# Substitutions in a nanobody against a carrier domain-containing protein

The target is a bacterial carrier domain-containing protein: MDAPELDSYIRRKFAEHAEVPEDELFQSGVTLADVVGRSPRMTNSIDLMESFARTANSLRKDHGIRVRLPALPLDTPLTEVVALFLAECERQQPGAVA

The starting nanobody, numbered sequentially along its chain, is: QVQLVESGGGLAKPGGSLRLSCVATGTSSTIVLMGWYRQAPGKDRELVAEIFWTRETNYADSVKGRFTISRDDAKNAVYLQMSDLKSEDTAVYYCNIVSLDLEKDGVPRDNYWGQGTRVTVSS

Modelled complex:
């Protein structure tokens, strides 16, 4: 799939797994710490990483893409994490093998 | 298969220092938590220090200010710098990691333990 489609997919799946509406998550300035504070199911950073891991698992199941998640501090903007997912998707594209 | 290789234990005098290392191999999973536990003879295993993927840390009260945990995600390694060692720090120290298995439905949490490295502090 192309980058805009992957971006939309990643944002939707992460919001789904975090149990926070997508439009609340992807506002300007929202950080990983804000996500932990806004999610009704999160109590710590393991729960946050679990939501990213479930998003990565969805990418593998639906599109065959395997994303390794970097360690990032809690003041990281959420949109930066989405950008890292996209960059990893591009690195693993089948065309790079060909 | 995940393997944890621990090193750095040994003998120290009171007030001395040791640095423990643990390297995880054989995992494509995300390591969300790395830590050190210890078990003295006749006692239960207790948490010493842990460090999250965010670099947040927790320490047992008995080691605060004396021990420092750190991690190197490029190597999947966790370290425990032990300073101002006391006789009550004598124990077998175990490396522990918690990972998320991205290859399985439900993304289960997996918990792995090292075989332990002995630390002895005596005058």
């Amino acid at each position: 799939m192309d980058a805009p489609e992957l971006d939309s997919y990643i944002r939707r799946k992460f919001a789904e797994h975090a149990e926070v509406p997508e439009d609340e998550l992807f506002q300007s300035g929202v950080t990983l710490a804000d996500v932990v504070g806004r999610s009704p199911r999160m109590t710590n950073s393991i729960d946050l990483m679990e939501s990213f891991a479930r998003t990565a698992n969805s990418l593998r199941k639906d599109h065959g893409i395997r994303v390794r998640l970097p360690a990032l501090p809690l003041d990281t903007p959420l949109t930066e994490v989405v950008a890292l997912f996209l960059a990893e998707c591009e690195r693993q594209q089948p065309g790079a093998v060909a | 298969q995940v393997q944890l290789v621990e090193s750095g234990g040994g003998l120290a005098k009171p007030g001395g220092s040791l640095r423990l290392s643990c390297v995880a191999t054989g995992t494509s999973s995300t390591i969300v938590l790395m830590g050190w536990y210890r078990q003295a003879p006749g006692k239960d295993r207790e948490l010493v220090a842990e460090i999250f993927w965010t670099r947040e840390t927790n320490y047992a009260d008995s080691v605060k200010g004396r021990f420092t945990i750190s991690r190197d995600d490029a190597k999947n390694a966790v370290y425990l710098q032990m300073s101002d060692l006391k006789s009550e720090d004598t124990a077998v120290y175990y490396c522990n990691i918690v990972s998320l298995d991205l290859e399985k439905d439900g993304v289960p949490r997996d918990n792995y333990w090292g075989q332990g490295t002995r630390v002895t502090v005596s005058s």

All structures and binding effects described here are computed predictions, not measurements.

## Design 1: L100P

Taken on its own, L100P appears to disfavor predicted binding relative to the starting nanobody, the initial baseline. Binder L100, in CDR3, rests against M49, E50 and A53 on a target helix, whereas the proline variant cannot be placed reliably. Proline probably gives up much of that nonpolar contact, and its ring may also distort the loop backbone.

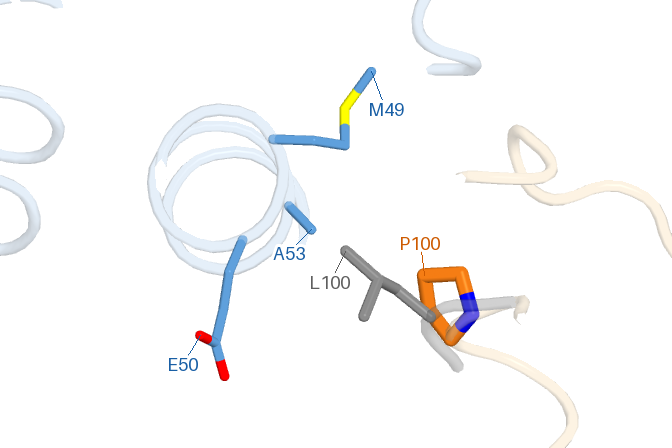
L100P laid onto the baseline pose, with the old side chain gray, the new one orange, and target M49, E50 and A53 blue. Dashes in these pictures mark polar contacts in a single prediction; the text counts only contacts that most of the models share.

## Design 2: L100S

With L100S, predicted binding deteriorates versus the baseline, and no dependable binding geometry emerges. Serine lacks proline's backbone constraint, so the likely common cause is the loss of leucine's hydrocarbon bulk. A short, polar side chain is poorly suited to covering target M49 and A53.

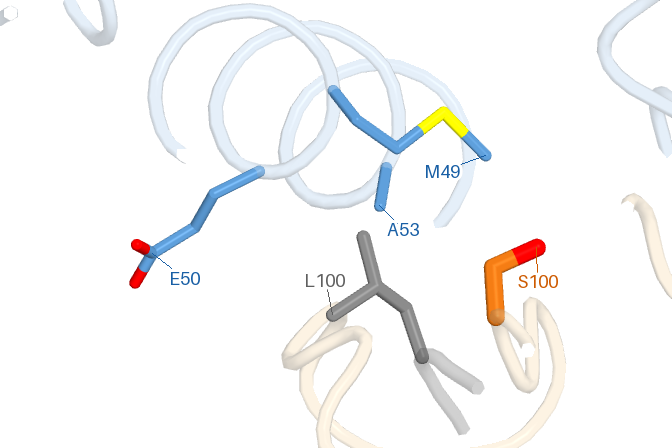
L100S beside target M49, E50 and A53.

## Design 3: F52L and R109Y

For the binder carrying F52L and R109Y, modelled association is disfavored relative to the baseline. Binder F52 in CDR2 and R109 in CDR3 both lie against target I46, and R109 also forms salt bridges with target D47 and E50. Neutral tyrosine cannot replace that charge pairing, but the variant's placement is uncertain and the two effects cannot be separated here.

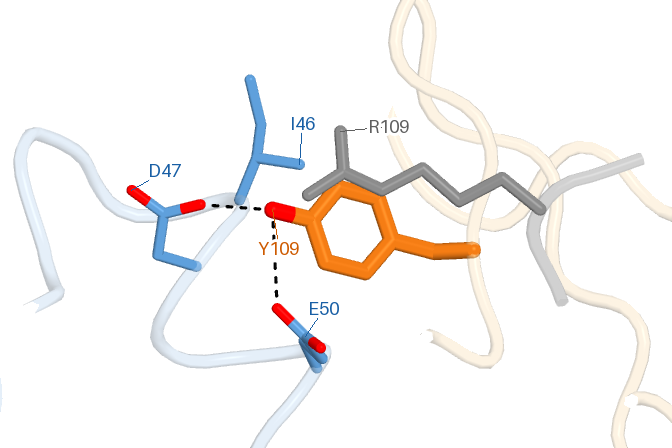
R109Y beside target I46, D47 and E50.

## Design 4: D105R

Against the baseline, the D105R variant loses on predicted affinity. The original CDR3 aspartate pairs with target K61, while the variant has no well-defined bound arrangement. Reversing the charge would bring a cation toward target K61 and neighboring R60, plausibly turning attraction into repulsion.

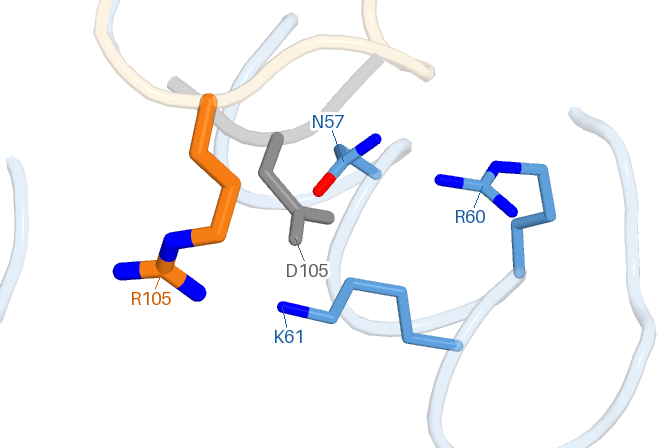
D105R laid onto the baseline pose, near target N57, R60 and K61.

## Design 5: V107I

By itself, V107I appears binding-neutral in the prediction, so valine stays. Both side chains at this CDR3 position contact target A53, R54 and N57. This stretch of helix seems to have room for an extra carbon without offering it anything new to bury.

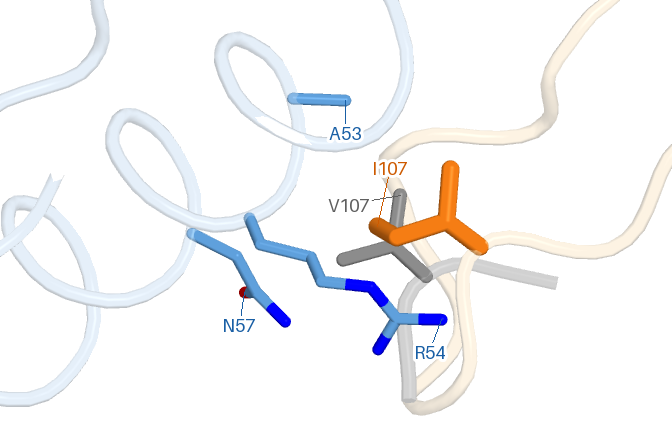
V107I beside target A53, R54 and N57.

## Design 6: F52T and R109E

With F52T and R109E, computed binding weakens versus the baseline, and the complex is not modelled with confidence. Threonine offers target I46 less nonpolar surface than phenylalanine does, and glutamate would face like charges at target D47 and E50, the arginine's former partners. Either change, or both, could explain the loss.

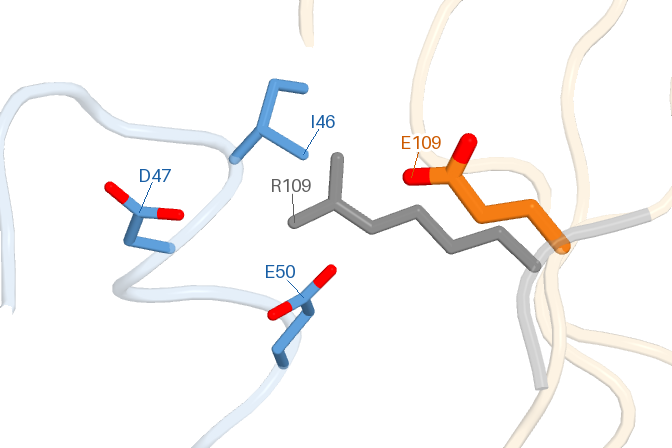
R109E beside target I46, D47 and E50.

## Design 7: T54S

For the binder carrying T54S, predicted association is on par with the baseline, which remains unchanged. Serine preserves the contact between this CDR2 position and L74 in a target loop. Threonine's methyl group therefore seems to contribute little in this setting.

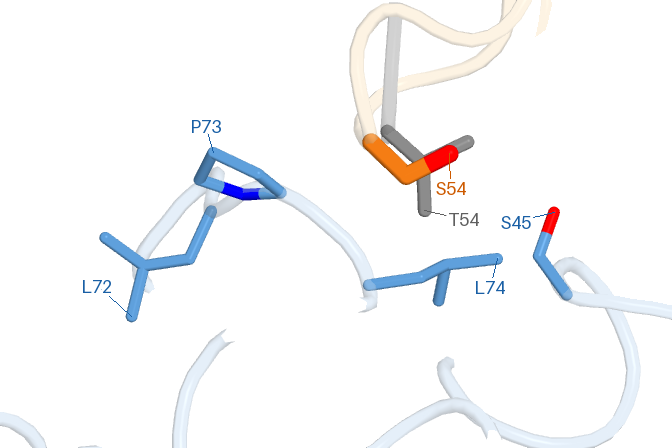
T54S near target S45, L72, P73 and L74.

## Design 8: L100N and E103N

Against the baseline, the variant with L100N and E103N loses on computed affinity and gives no trustworthy pose. In CDR3, E103 originally forms salt bridges with target R60 and R66, and its backbone hydrogen-bonds to R60. Asparagine removes that charge, while L100N puts a polar amide where leucine covered target M49 and A53. The share of each in the loss is unknown.

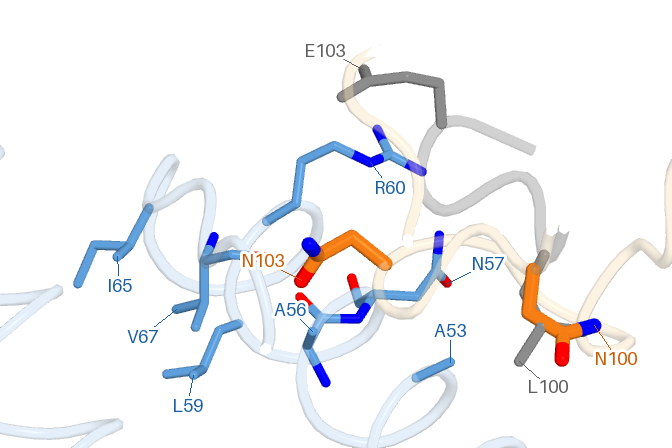
L100N and E103N laid onto the baseline pose, near target A53, A56, N57, R60 and V67.

## Design 9: S29G and L102M

Taken together, S29G and L102M appear to favor predicted binding, and both enter the baseline. Binder position 29, in CDR1, makes no persistent target contact before or after. In CDR3, L102 touches target A53 and A56, with backbone hydrogen bonds to N57 and R60; M102 here retains only the A53 contact. Binder V107 also trades target N57 for E50.

These contacts do not explain the gain. Added flexibility from glycine or methionine may help the loops settle, but neither substitution can be credited alone.

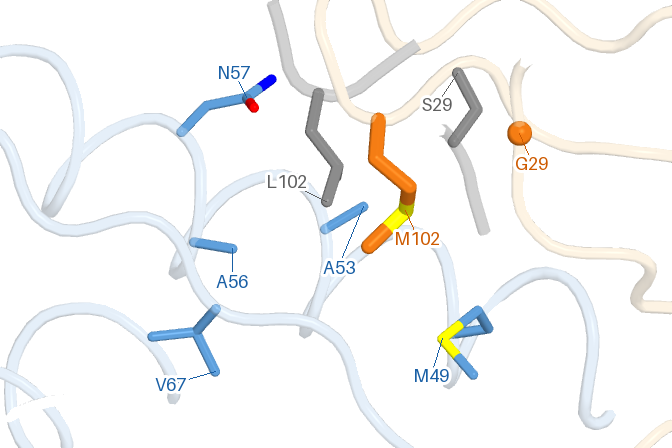
The design with L102M and S29G, showing target M49, A53, A56, N57 and V67.

## Design 10: R109Y

With R109Y alone, predicted binding deteriorates sharply versus the new baseline, and the binder's position becomes uncertain. Because binder F52 is intact this time, the loss belongs to position 109. Tyrosine could in principle still cover target I46, so arginine's salt bridges with target D47 and E50 are probably what it fails to replace.

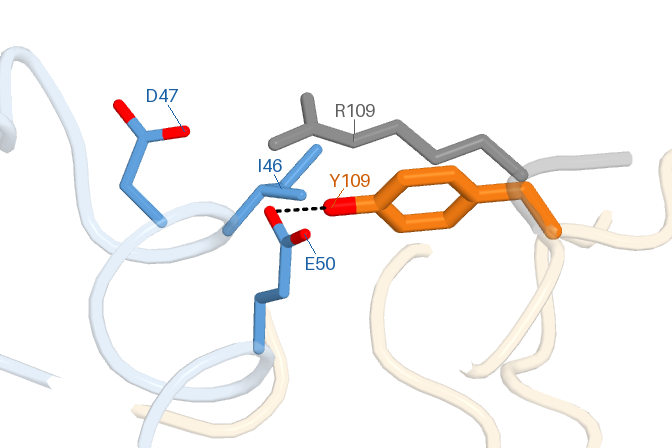
R109Y near target I46, D47 and E50.

## Design 11: L100I

For the binder carrying L100I, modelled association is favored over the baseline, and the substitution is carried forward. Isoleucine meets target M49 and E50, just as leucine does in the baseline. Elsewhere, binder T54 gains packing and a hydrogen bond with target S45, the M102 backbone bonds to target R60, and D105 loses its salt bridge with target K61.

Unlike proline, serine or asparagine, isoleucine conserves leucine's size and nonpolar character. Its branch lies closer to the backbone, which may seat the surrounding loops more favorably.

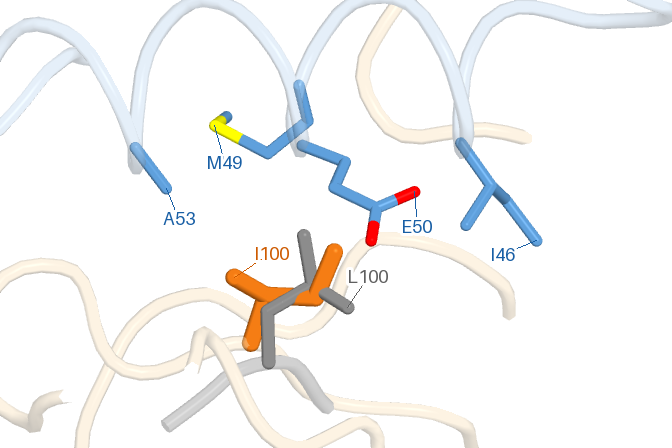
L100I beside target I46, M49, E50 and A53.

## Design 12: M102I and E103D

Against the baseline, the variant with M102I and E103D loses heavily on predicted affinity. By this stage, binder M102 reaches target M49, F52, A53, A56, R68 and L69. Isoleucine keeps only A53 and L69, and the backbone hydrogen bond moves from target R60 to N57. Binder D103 retains glutamate's links to target R60 and R66 but lacks its salt bridge with R68.

CDR2 also loses contacts with target N44 and L72 and a hydrogen bond to S45, although the binder's G106 backbone gains one to target R54. Both replacements shorten a side chain, so lost reach is a plausible cause at either position.

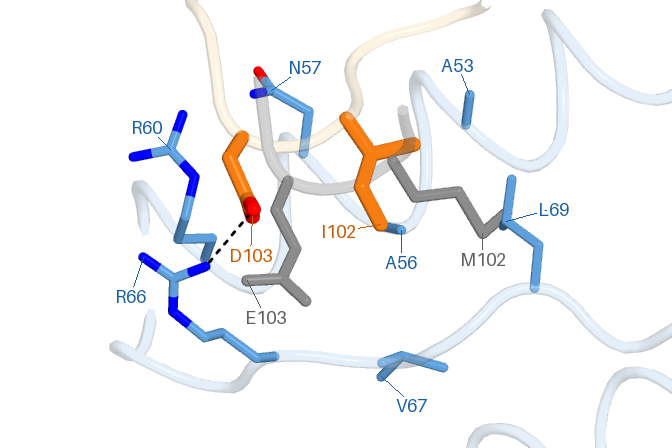
M102I and E103D among target A53, A56, N57, R60, R66, V67 and L69.

## Design 13: W53L

Taken on its own, W53L appears to favor computed binding, and it joins the baseline. The CDR2 tryptophan spans target S45, L48, M49, F52, A71 and L72 and hydrogen-bonds to the S45 backbone. Leucine touches only M49 and A71.

Meanwhile, binder T30 gains contact with target L69, and T54 with target L72. The M102 backbone switches from target R60 to N57, and D105 loses a salt bridge with target R60. The smaller side chain may let its neighbors approach the target loop more closely; its own contacts do not account for the improvement.

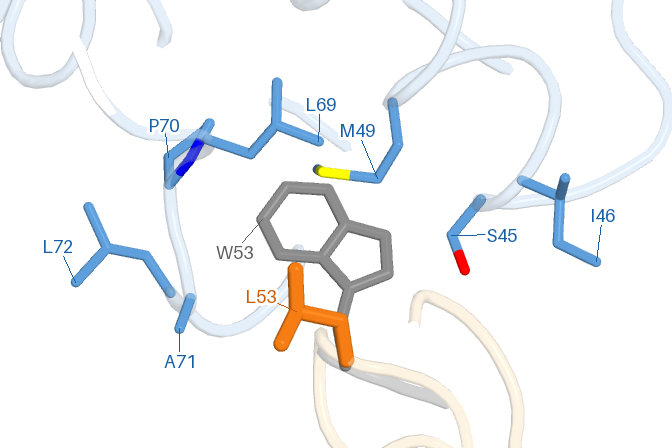
W53L among target S45, I46, M49, L69, P70, A71 and L72.

## Design 14: V98I

With V98I, predicted binding holds steady versus the baseline, and valine is retained. Either residue at this CDR3 position only grazes target I46. An added carbon is apparently too little to turn so marginal a contact into useful packing.

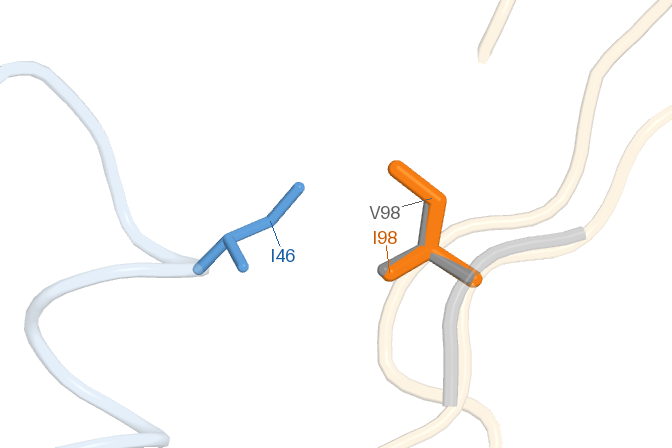
V98I near target I46.

## Design 15: T30E

For the binder carrying T30E, computed association is level with the baseline, so the substitution is not adopted. In CDR1, threonine lies against target L69. Glutamate keeps that contact, hydrogen-bonds to the L69 backbone, and adds packing and a salt bridge with target R68, while binder F52 loses touch with target N44. The cost of stripping water from the charged groups may offset the new interactions.

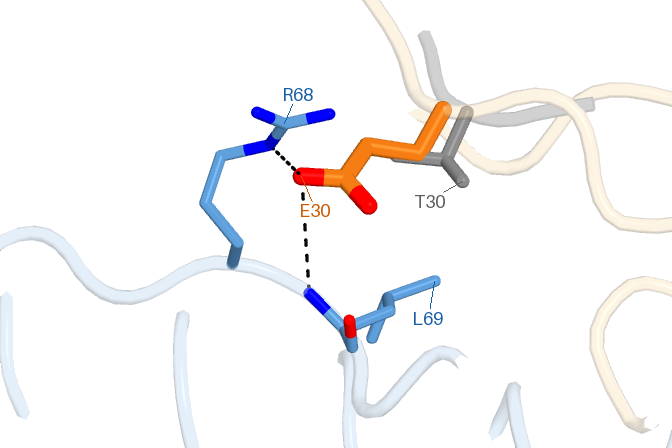
T30E beside target R68 and L69.

## Design 16: D105A

Against the baseline, the D105A variant loses by a wide margin on predicted affinity and cannot be positioned reliably. In this baseline, binder D105 again pairs with target K61. Alanine introduces no repulsion, so its result, alongside D105R, suggests that aspartate itself matters. Since the L100I design improves while losing that salt bridge, the residue may also serve general charge complementarity or the shape of CDR3.

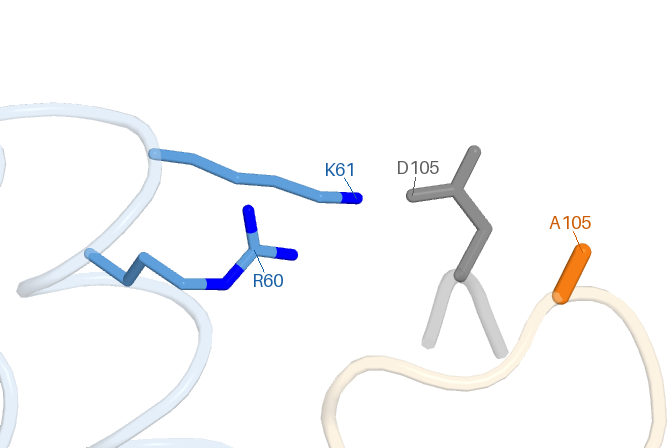
D105A laid onto the baseline pose, near target R60 and K61.

## The final design and what the target favors

The best design carries S29G, W53L, L100I and L102M. Its interface is modelled with confidence, and it is predicted to bind far better than the starting nanobody.

Its sequence is: QVQLVESGGGLAKPGGSLRLSCVATGTSGTIVLMGWYRQAPGKDRELVAEIFLTRETNYADSVKGRFTISRDDAKNAVYLQMSDLKSEDTAVYYCNIVSIDMEKDGVPRDNYWGQGTRVTVSS

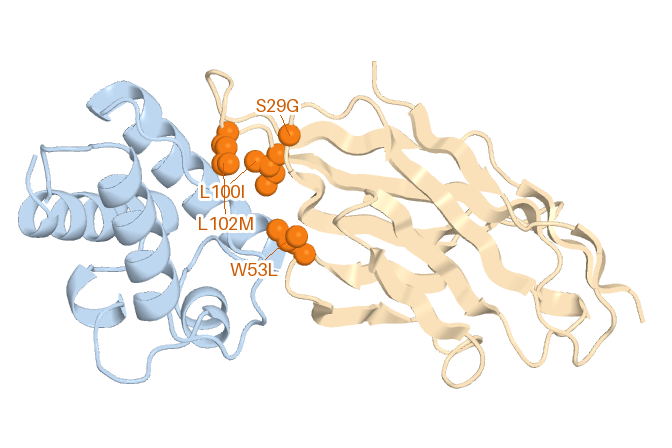
The final complex, with the target pale blue, the binder pale orange, and side chains that differ from the start as orange spheres.

The predictions favor a nonpolar center in which shape matters more than size. Binder V32, L33 and F52 gather around target I46, while L53 and I100 meet target M49. Leucine is preferred to tryptophan at binder position 53, and isoleucine to leucine at 100. The long, flexible M102, adopted together with G29, reaches from target A53 and A56 to R68 and L69.

Around that center, the predictions favor complementary charges in CDR3: R109 facing target D47 and E50, D105 facing K61, and E103 facing R60 and R66. Single substitutions support the need for R109 and D105, whereas the evidence for E103 comes only from paired changes.

Conservative changes at binder positions 54, 98 and 107, and an added salt bridge from position 30, leave predicted binding about the same. The changes to avoid, according to the predictions, are proline or a small polar residue at 100, removal or reversal of the charge at 105 or 109, and shortening 102 and 103 together.